# Designing a minibinder for a Geodermatophilaceae antibiotic biosynthesis monooxygenase

A tyrosine on a loop stands out in the binding site of this antibiotic biosynthesis monooxygenase from Geodermatophilaceae, offering both an aromatic ring and a hydroxyl group. Beside it lie largely hydrophobic strands and helices. All structures and binding changes here are computed predictions, not laboratory measurements.

Target: MVYLVTIFPVEDYDSYVAELERSADRFARLDVTAYWVYRATDDGREVMNVFQFPSTEHAKRFLRSPEVDVPRFLDSLTLEIYPTFFLGEQTVSRELTPPPGTGPA

Starting binder: SRNVDFKELTEKIDLLTEEQKIQVLREFRAIEKSPDGPFTMEETERKIKDFVKEKHGVDFTQDEAGYLIVYVGFRYKPIVPDQ

The predicted pose of the binder on its target:
């Protein structure tokens, strides 16, 4: 599995998420197998999106697809800084359990 | 805020070939690494605007050049190695 991570500020979080959710069927047709959206905890303007693909080749097709409406995405940006774009594999995933008897009840 | 008609922006971007769009990304990366920098966002956008006009003959406004940078970042940065 390959993951595309994008991070950028948006003008309105709820409007951004609503538009992204309306695009879900289009994303599935473009081989997005899952996605996650995270809101920055400090001011709520910055969002992190994680899109999962079966392979790098699928991600490349998505990134180059004219069906990805990049101009509409651009219209949702405040464009005060340039977004982060990152493509990578998950190489480690580990669930940790806190030590017993150290937390308050 | 920027004054951009996104339909017109899309039409201008479509005048560029894939190779030309990748050259925009490479020029942006060169600006980021320049020993003359760091440059402001406004300065970087002007440099990209001038680069594209000179090398590819497409006349973006400075506001449009900011979105061109994001466009090539989205399409190509994840998959084009940084030289």
């Amino acid at each position: 599995m390959v993951y595309l991570v994008t991070i950028f500020p948006v003008e309105d979080y709820d409007s951004y998420v609503a538009e992204l959710e309306r695009s879900a069927d289009r994303f599935a047709r473009l081989d997005v197998t899952a996605y996650w959206v995270y809101r920055a905890t400090d001011d709520g303007r910055e969002v992190m999106n994680v899109f999962q693909f079966p392979s790098t080749e699928h991600a490349k097709r998505f990134l180059r697809s004219p069906e990805v409406d990049v101009p509409r995405f651009l219209d949702s940006l405040t464009l005060e800084i340039y977004p982060t774009f990152f493509l990578g594999e998950q190489t480690v995933s580990r669930e940790l359990t806190p030590p017993p008897g150290t937390g308050p009840a | 805020s920027r004054n951009v008609d996104f339909k017109e922006l899309t039409e201008k971007i479509d005048l560029l070939t894939e190779e030309q769009k990748i050259q925009v990304l490479r020029e942006f990366r060169a600006i980021e690494k320049s020993p003359d920098g760091p440059f402001t966002m406004e300065e970087t956008e002007r440099k990209i605007k001038d680069f594209v006009k000179e090398k590819h003959g497409v006349d973006f406004t400075q506001d449009e050049a900011g979105y061109l940078i994001v466009y090539v970042g989205f399409r190509y940065k994840p998959i084009v190695p940084d030289q």

The binder has 83 residues, and its fourth helix supplies much of the interface. Every substitution is in the binder, and each mutant is compared with the template, the best design so far.

## 1. I69M and G73E

Should I69M with G73E be avoided?

Result: Yes, predicted binding drops sharply. In the template's fourth helix, I69 rests on target Y82 and G73 grazes target F85. The mutant has no reliable pose. A charge beside the F85 ring may be costly, but the two substitutions cannot be separated.

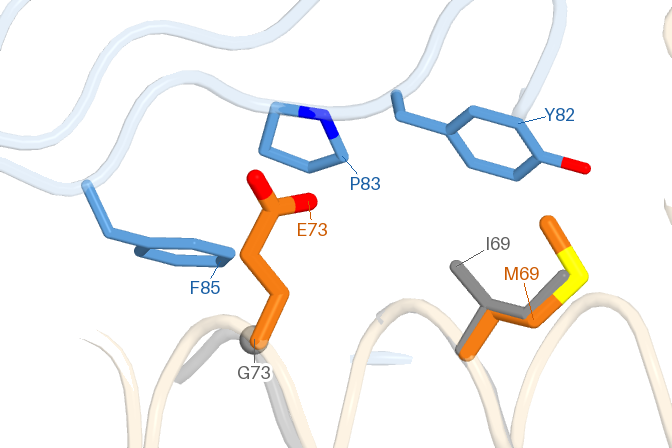
I69M and G73E overlaid on the template's pose near target Y82, P83 and F85, with old side chains gray, new ones orange and target residues blue. Each close-up shows one of several predicted models, with close polar atoms joined by dashes; some don't hold up in repeat predictions, and the text doesn't count them.

## 2. M41I, P78F and I79L

Is predicted binding lower or higher after M41I, P78F and I79L?

Result: Higher, and this mutant becomes the template. F78 keeps the proline's contacts with target L63, F85 and L87 and trades L4 for F86, while binder K77 gains a hydrogen bond to the F85 backbone. An aromatic ring plausibly suits this hydrophobic patch, though it is not tested alone.

There are losses too. In the third helix, I41 gives up target L79 and I81, and E45 loses its hydrogen bond to target Y82. Binder L79 leaves target K60 and only brushes R64.

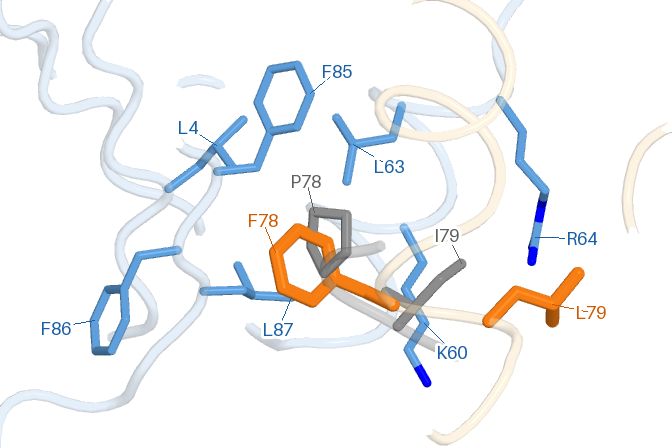
P78F and I79L beside target L4, K60, L63, R64 and F85 to L87.

## 3. R2S, I41F and F74N

Would R2S, I41F and F74N disrupt binding?

Result: Yes, predicted binding is badly disrupted, with no dependable pose. Template R2 touches target L79, I41 meets target E80 and Y82, and F74 nestles among target L63, V68, V70 and F85. Putting polar asparagine into that oily cluster is the likeliest of three possible causes.

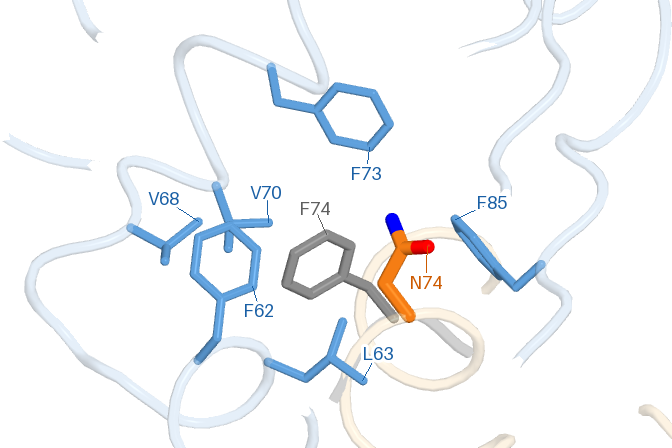
F74N overlaid on the template's pose among target L63, V68, V70 and F85.

## 4. F6Y, F28W and R75K

Do F6Y, F28W and R75K weaken or strengthen the binder's predicted grip?

Result: They weaken it greatly. In the first helix, Y6 keeps target P71 but exchanges L74 and D75 for R72. In the second, W28 loses the phenylalanine's contact with target Y82. K75 still hydrogen bonds to the backbone of target L63 and S65 and adds V68, so the aromatic substitutions look the more suspect.

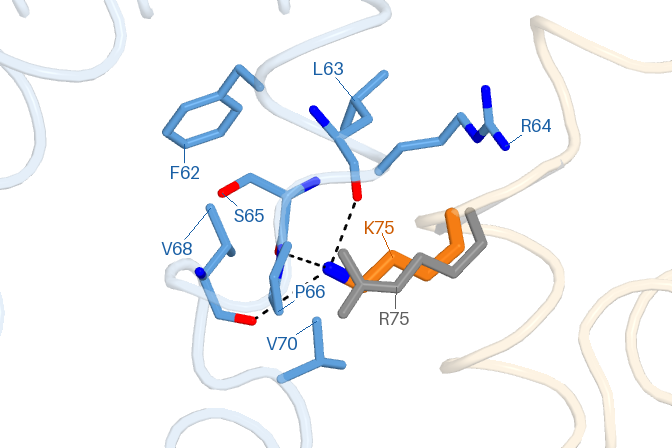
R75K beside target L63, R64, S65 and V68.

## 5. R2K and F78Y

Do R2K and F78Y compromise recognition of the target?

Result: Yes, predicted recognition declines. K2, near the binder's N-terminus, leaves target L79 for E11 and a salt bridge with D75. Y78 keeps the phenylalanine's contacts and adds hydrogen bonds to the backbone of target F85 and L87. The contacts do not explain the decline, although new polar bonds may fail to repay the cost of shedding water.

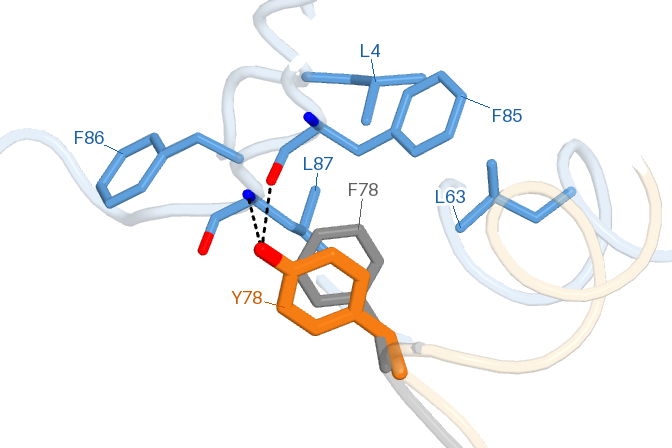
F78Y beside target L63, F85, F86 and L87.

## 6. I41M and G73Q

Would dropping the I41M and G73Q mutant mean missing a better binder?

Result: Yes, it is predicted to bind better and becomes the template. The restored methionine regains target I81, and Q73 lies against target F85, which glycine scarcely reached. Binder E45 recovers its hydrogen bond to target Y82, although K77 loses its bond to F85.

Flexible methionine may follow the loop better than branched isoleucine. Glutamine resembles the earlier glutamate without the charge and favors helix more than glycine does. Either substitution could account for the gain.

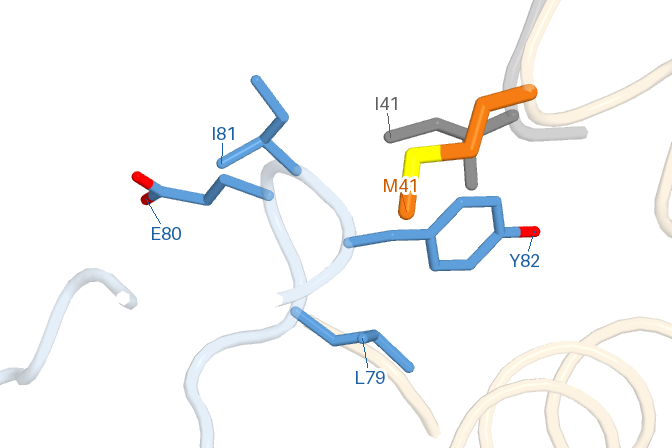
I41M beside target L79, E80, I81 and Y82.

## 7. R2H and L9I

Should R2H with L9I be avoided?

Result: Yes, predicted binding falls steeply. H2 swaps contact with target L79 for a hydrogen bond to E11, and I9, in the first helix, loses a faint touch on target L74. Binder Y67, Y71 and F74 also lose contacts, suggesting that the fourth helix sits less snugly.

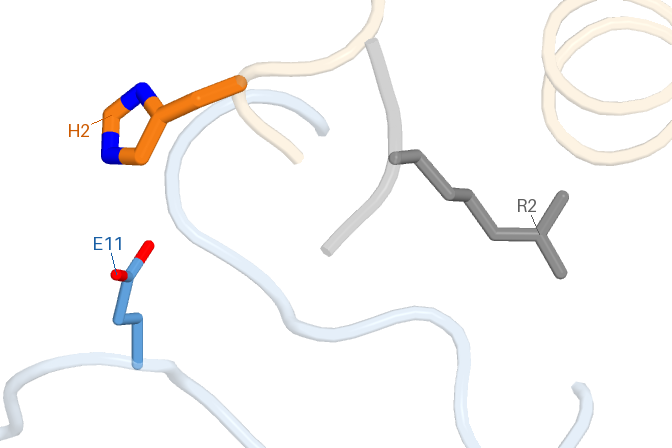
R2H beside target E11, with the template laid onto the mutant's pose.

## 8. E18N, K77T and F78H

Is predicted binding lower or higher after E18N, K77T and F78H?

Result: Much lower, and no trustworthy pose emerges. Template E18, in the second helix, forms a salt bridge with target R64, which neutral asparagine cannot make. K77 leans on target F85, and F78 covers F85 to L87. Shorter threonine and more polar histidine may both fit those strand residues poorly.

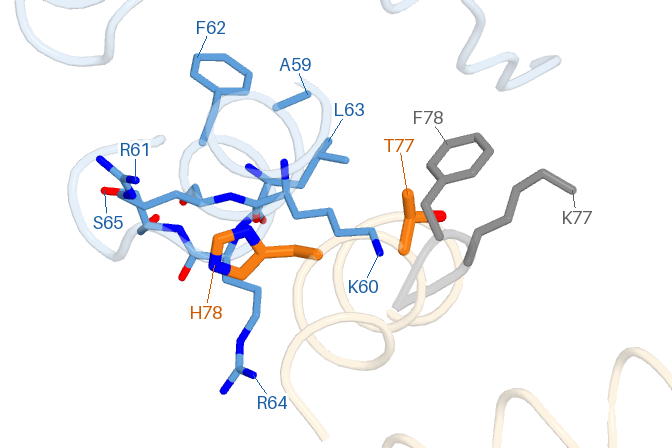
F78H and K77T overlaid on the template's pose, with target A59 to S65.

## 9. F78H and L79K

Would F78H and L79K disrupt binding?

Result: Yes, predicted binding suffers severely, again without a settled pose. Both failing mutants share H78, which casts suspicion on it without isolating it. Here lysine also replaces a leucine lying against target K60 and R64, where like charges could repel.

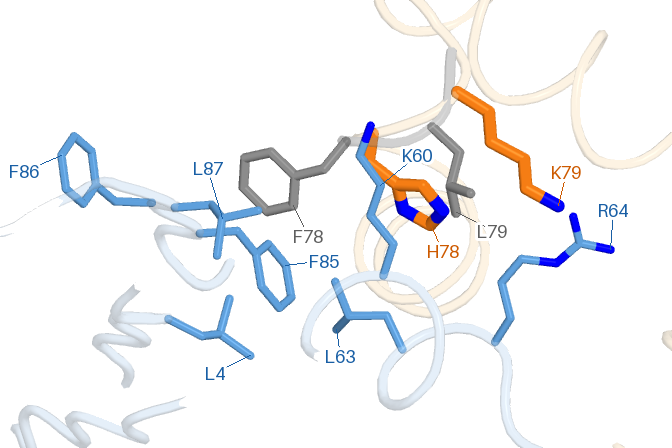
F78H and L79K overlaid on the template's pose near target K60, R64 and F85 to L87.

## 10. Y67R and K77F

Do Y67R and K77F weaken or strengthen the predicted grip?

Result: They weaken it markedly. R67, in the fourth helix, preserves the tyrosine's contacts with target L74, L77 and L79. F77 spreads from target F85 to L4, L63, F86 and L87. However, binder R2, E45 and Y71 lose contacts. The new ring may shift the binder by intruding on F78's patch; evidently a broader local contact does not guarantee a better prediction.

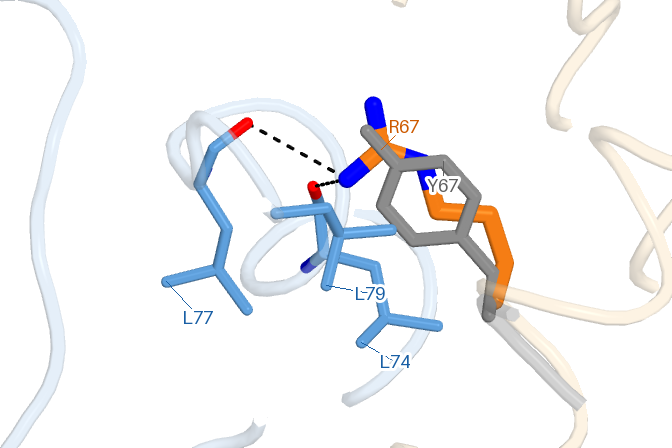
Y67R beside target L74, L77 and L79.

## 11. M41Q, E45W and I69A

Do M41Q, E45W and I69A compromise recognition?

Result: Yes, predicted recognition is poorer. All three original side chains touch target Y82. Q41 instead hydrogen bonds to the backbone of target L79, W45 merely skims that leucine, and A69 meets Y82 only through a backbone hydrogen bond. Uncovering the tyrosine probably outweighs binder R2's new salt bridges with target E11 and D75.

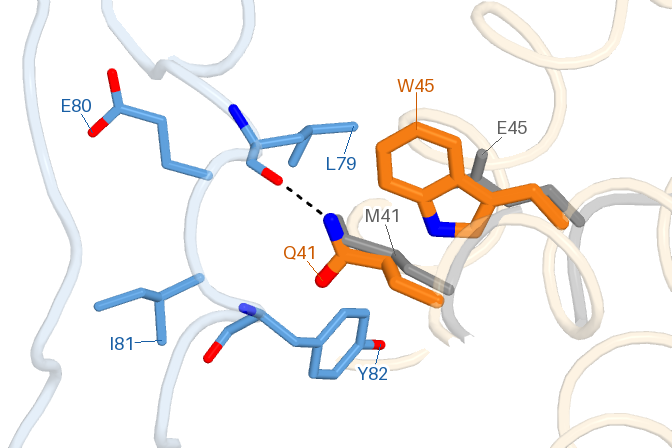
M41Q and E45W beside target L79 to Y82.

## 12. F74Y and K77P

Would dropping the F74Y and K77P mutant mean missing a better binder?

Result: No, predicted binding collapses and the pose is uncertain. Template F74 is surrounded by target L63, V68, V70, F73 and F85, a poor setting for an added hydroxyl. Proline removes the lysine that rests on target F85 and may distort the fourth helix. Either could be responsible.

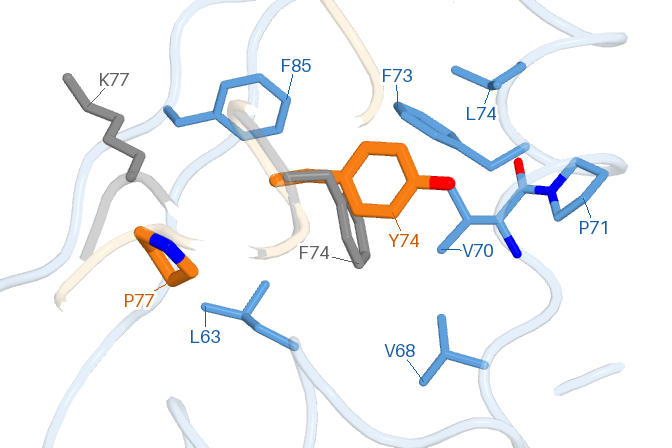
F74Y and K77P overlaid on the template's pose near target L63, V68, V70, F73 and F85.

## 13. T10W, R75Q and K77W

Should the combination of T10W, R75Q and K77W be avoided?

Result: Yes, predicted binding drops a long way. W10, in the first helix, extends from target P71 to V70 and L74, but W77 loses target F85. Of the arginine's hydrogen bonds to the backbone of target L63, S65 and V68, Q75 keeps only the first. A long, positive side chain seems better suited to these carbonyls at a helix end.

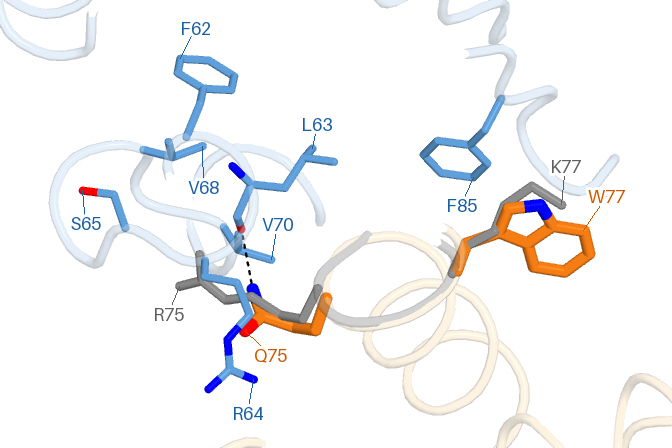
R75Q and K77W near target L63, R64, S65, V68 and F85.

## 14. Y67E and Y71I

Is predicted binding lower or higher after Y67E and Y71I?

Result: Far lower. E67 still touches target L74 and L79 but loses the hydrogen bond to the L77 backbone, while I71 retains target V70 and L74. Contacts change modestly for so large a decline. Removing two rings and placing a charge against leucines may be the cost.

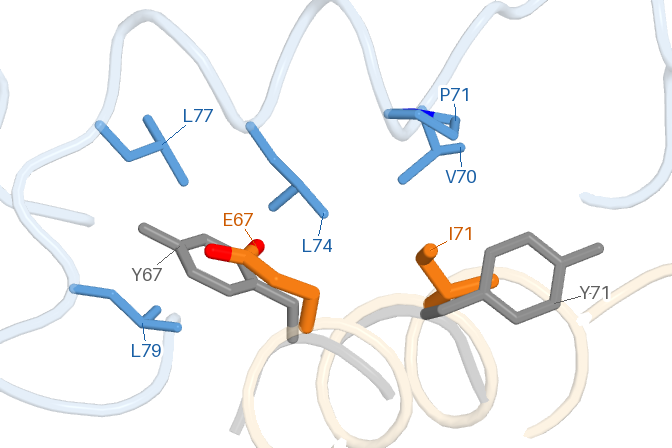
Y67E and Y71I beside target V70, L74, L77 and L79.

## 15. F6Q, F78L and L79Y

Would F6Q, F78L and L79Y disrupt binding?

Result: Yes, the predicted loss is large, with no convincing pose. The mutant removes one ring from target L74 and D75 and another from target F85 to L87, while adding bulk beside target K60 and R64. Reduced hydrophobic cover is a reasonable but unproven explanation.

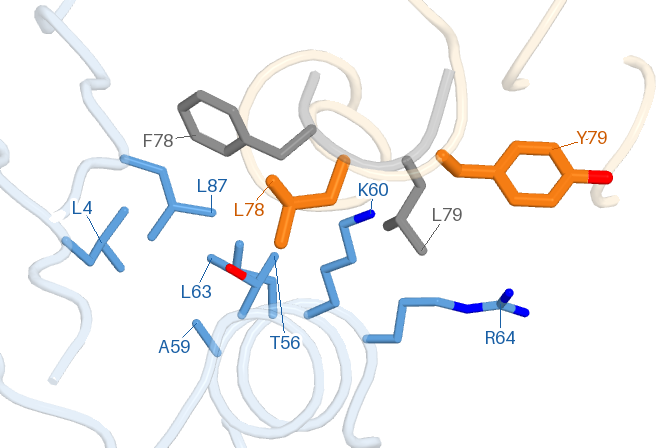
F78L and L79Y overlaid on the template's pose near target L4, K60, L63, R64 and L87.

## 16. E45D and L79S

Do E45D and L79S weaken or strengthen the predicted grip?

Result: They strengthen it, and the mutant becomes the template. Shorter D45 keeps the hydrogen bond to target Y82 but no longer lies against it, and S79 only grazes target K60 and R64. Binder T44 now reaches Y82, and binder Y76 reaches R64. Smaller side chains may let these neighbors approach, though neither substitution can be credited alone.

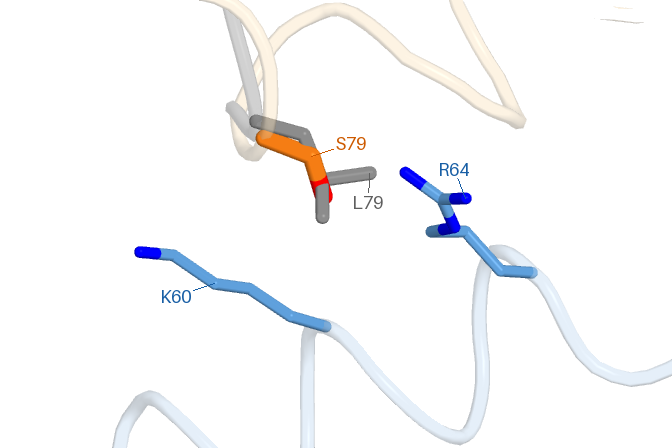
L79S beside target K60 and R64.

## 17. T10W and Y67V

Do T10W and Y67V compromise recognition?

Result: Yes, predicted recognition falls. W10 adds target L74 to its contact with P71. V67 keeps target L74 and L79 but cannot make the tyrosine's hydrogen bond to the L77 backbone. That loss may matter, although R67 kept the bond in a mutant that also fared poorly.

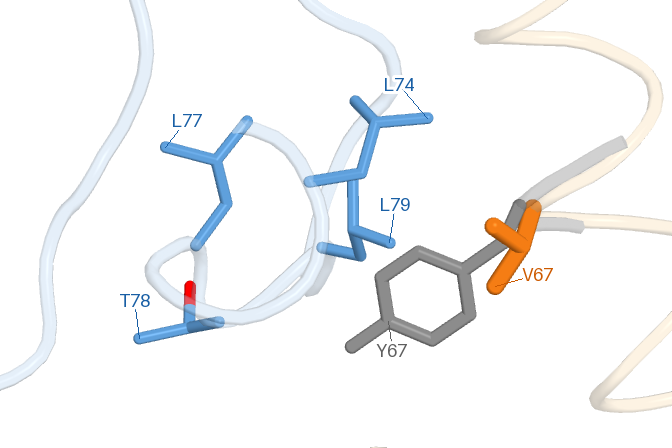
Y67V beside target L74, L77, T78 and L79.

## What this target wants

The best design is mutant 16, which carries E45D, G73Q, P78F and I79S relative to the start. Its predicted binding is far better than the starting binder's, and its interface is modelled with confidence.

Final binder: SRNVDFKELTEKIDLLTEEQKIQVLREFRAIEKSPDGPFTMEETDRKIKDFVKEKHGVDFTQDEAGYLIVYVQFRYKFSVPDQ

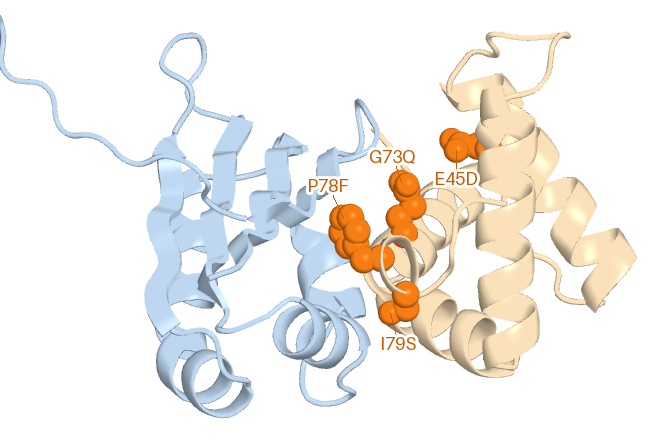
The final complex, with the target pale blue, the binder pale orange and side chains that differ from the start as orange spheres.

Because substitutions come in groups, these preferences are inferences. The predictions favor a hydrophobic core built on the fourth helix: binder F74 among target L63, V68, V70, F73 and F85, and binder F78 over target L63 and F85 to L87. Neutral Q73 and the long chain of K77 flank target F85. Binder F6, Y67, V70 and Y71 cover target L74, with Y67 also bonding to the L77 backbone.

Around target Y82, they favor hydrophobic contact from binder F28, M41 and I69, with a short acid at 45 for the hydroxyl. Near target K60 and R64, they favor binder E18 for the salt bridge, a long positive side chain at 75 for the backbone carbonyls, and a small, uncharged residue at 79.

They disfavor mutants that make binder position 74 or 78 more polar, replace Y67, put proline or a large ring at 77, or uncover target Y82. Extra hydrogen bonds and salt bridges do not reliably improve predicted binding.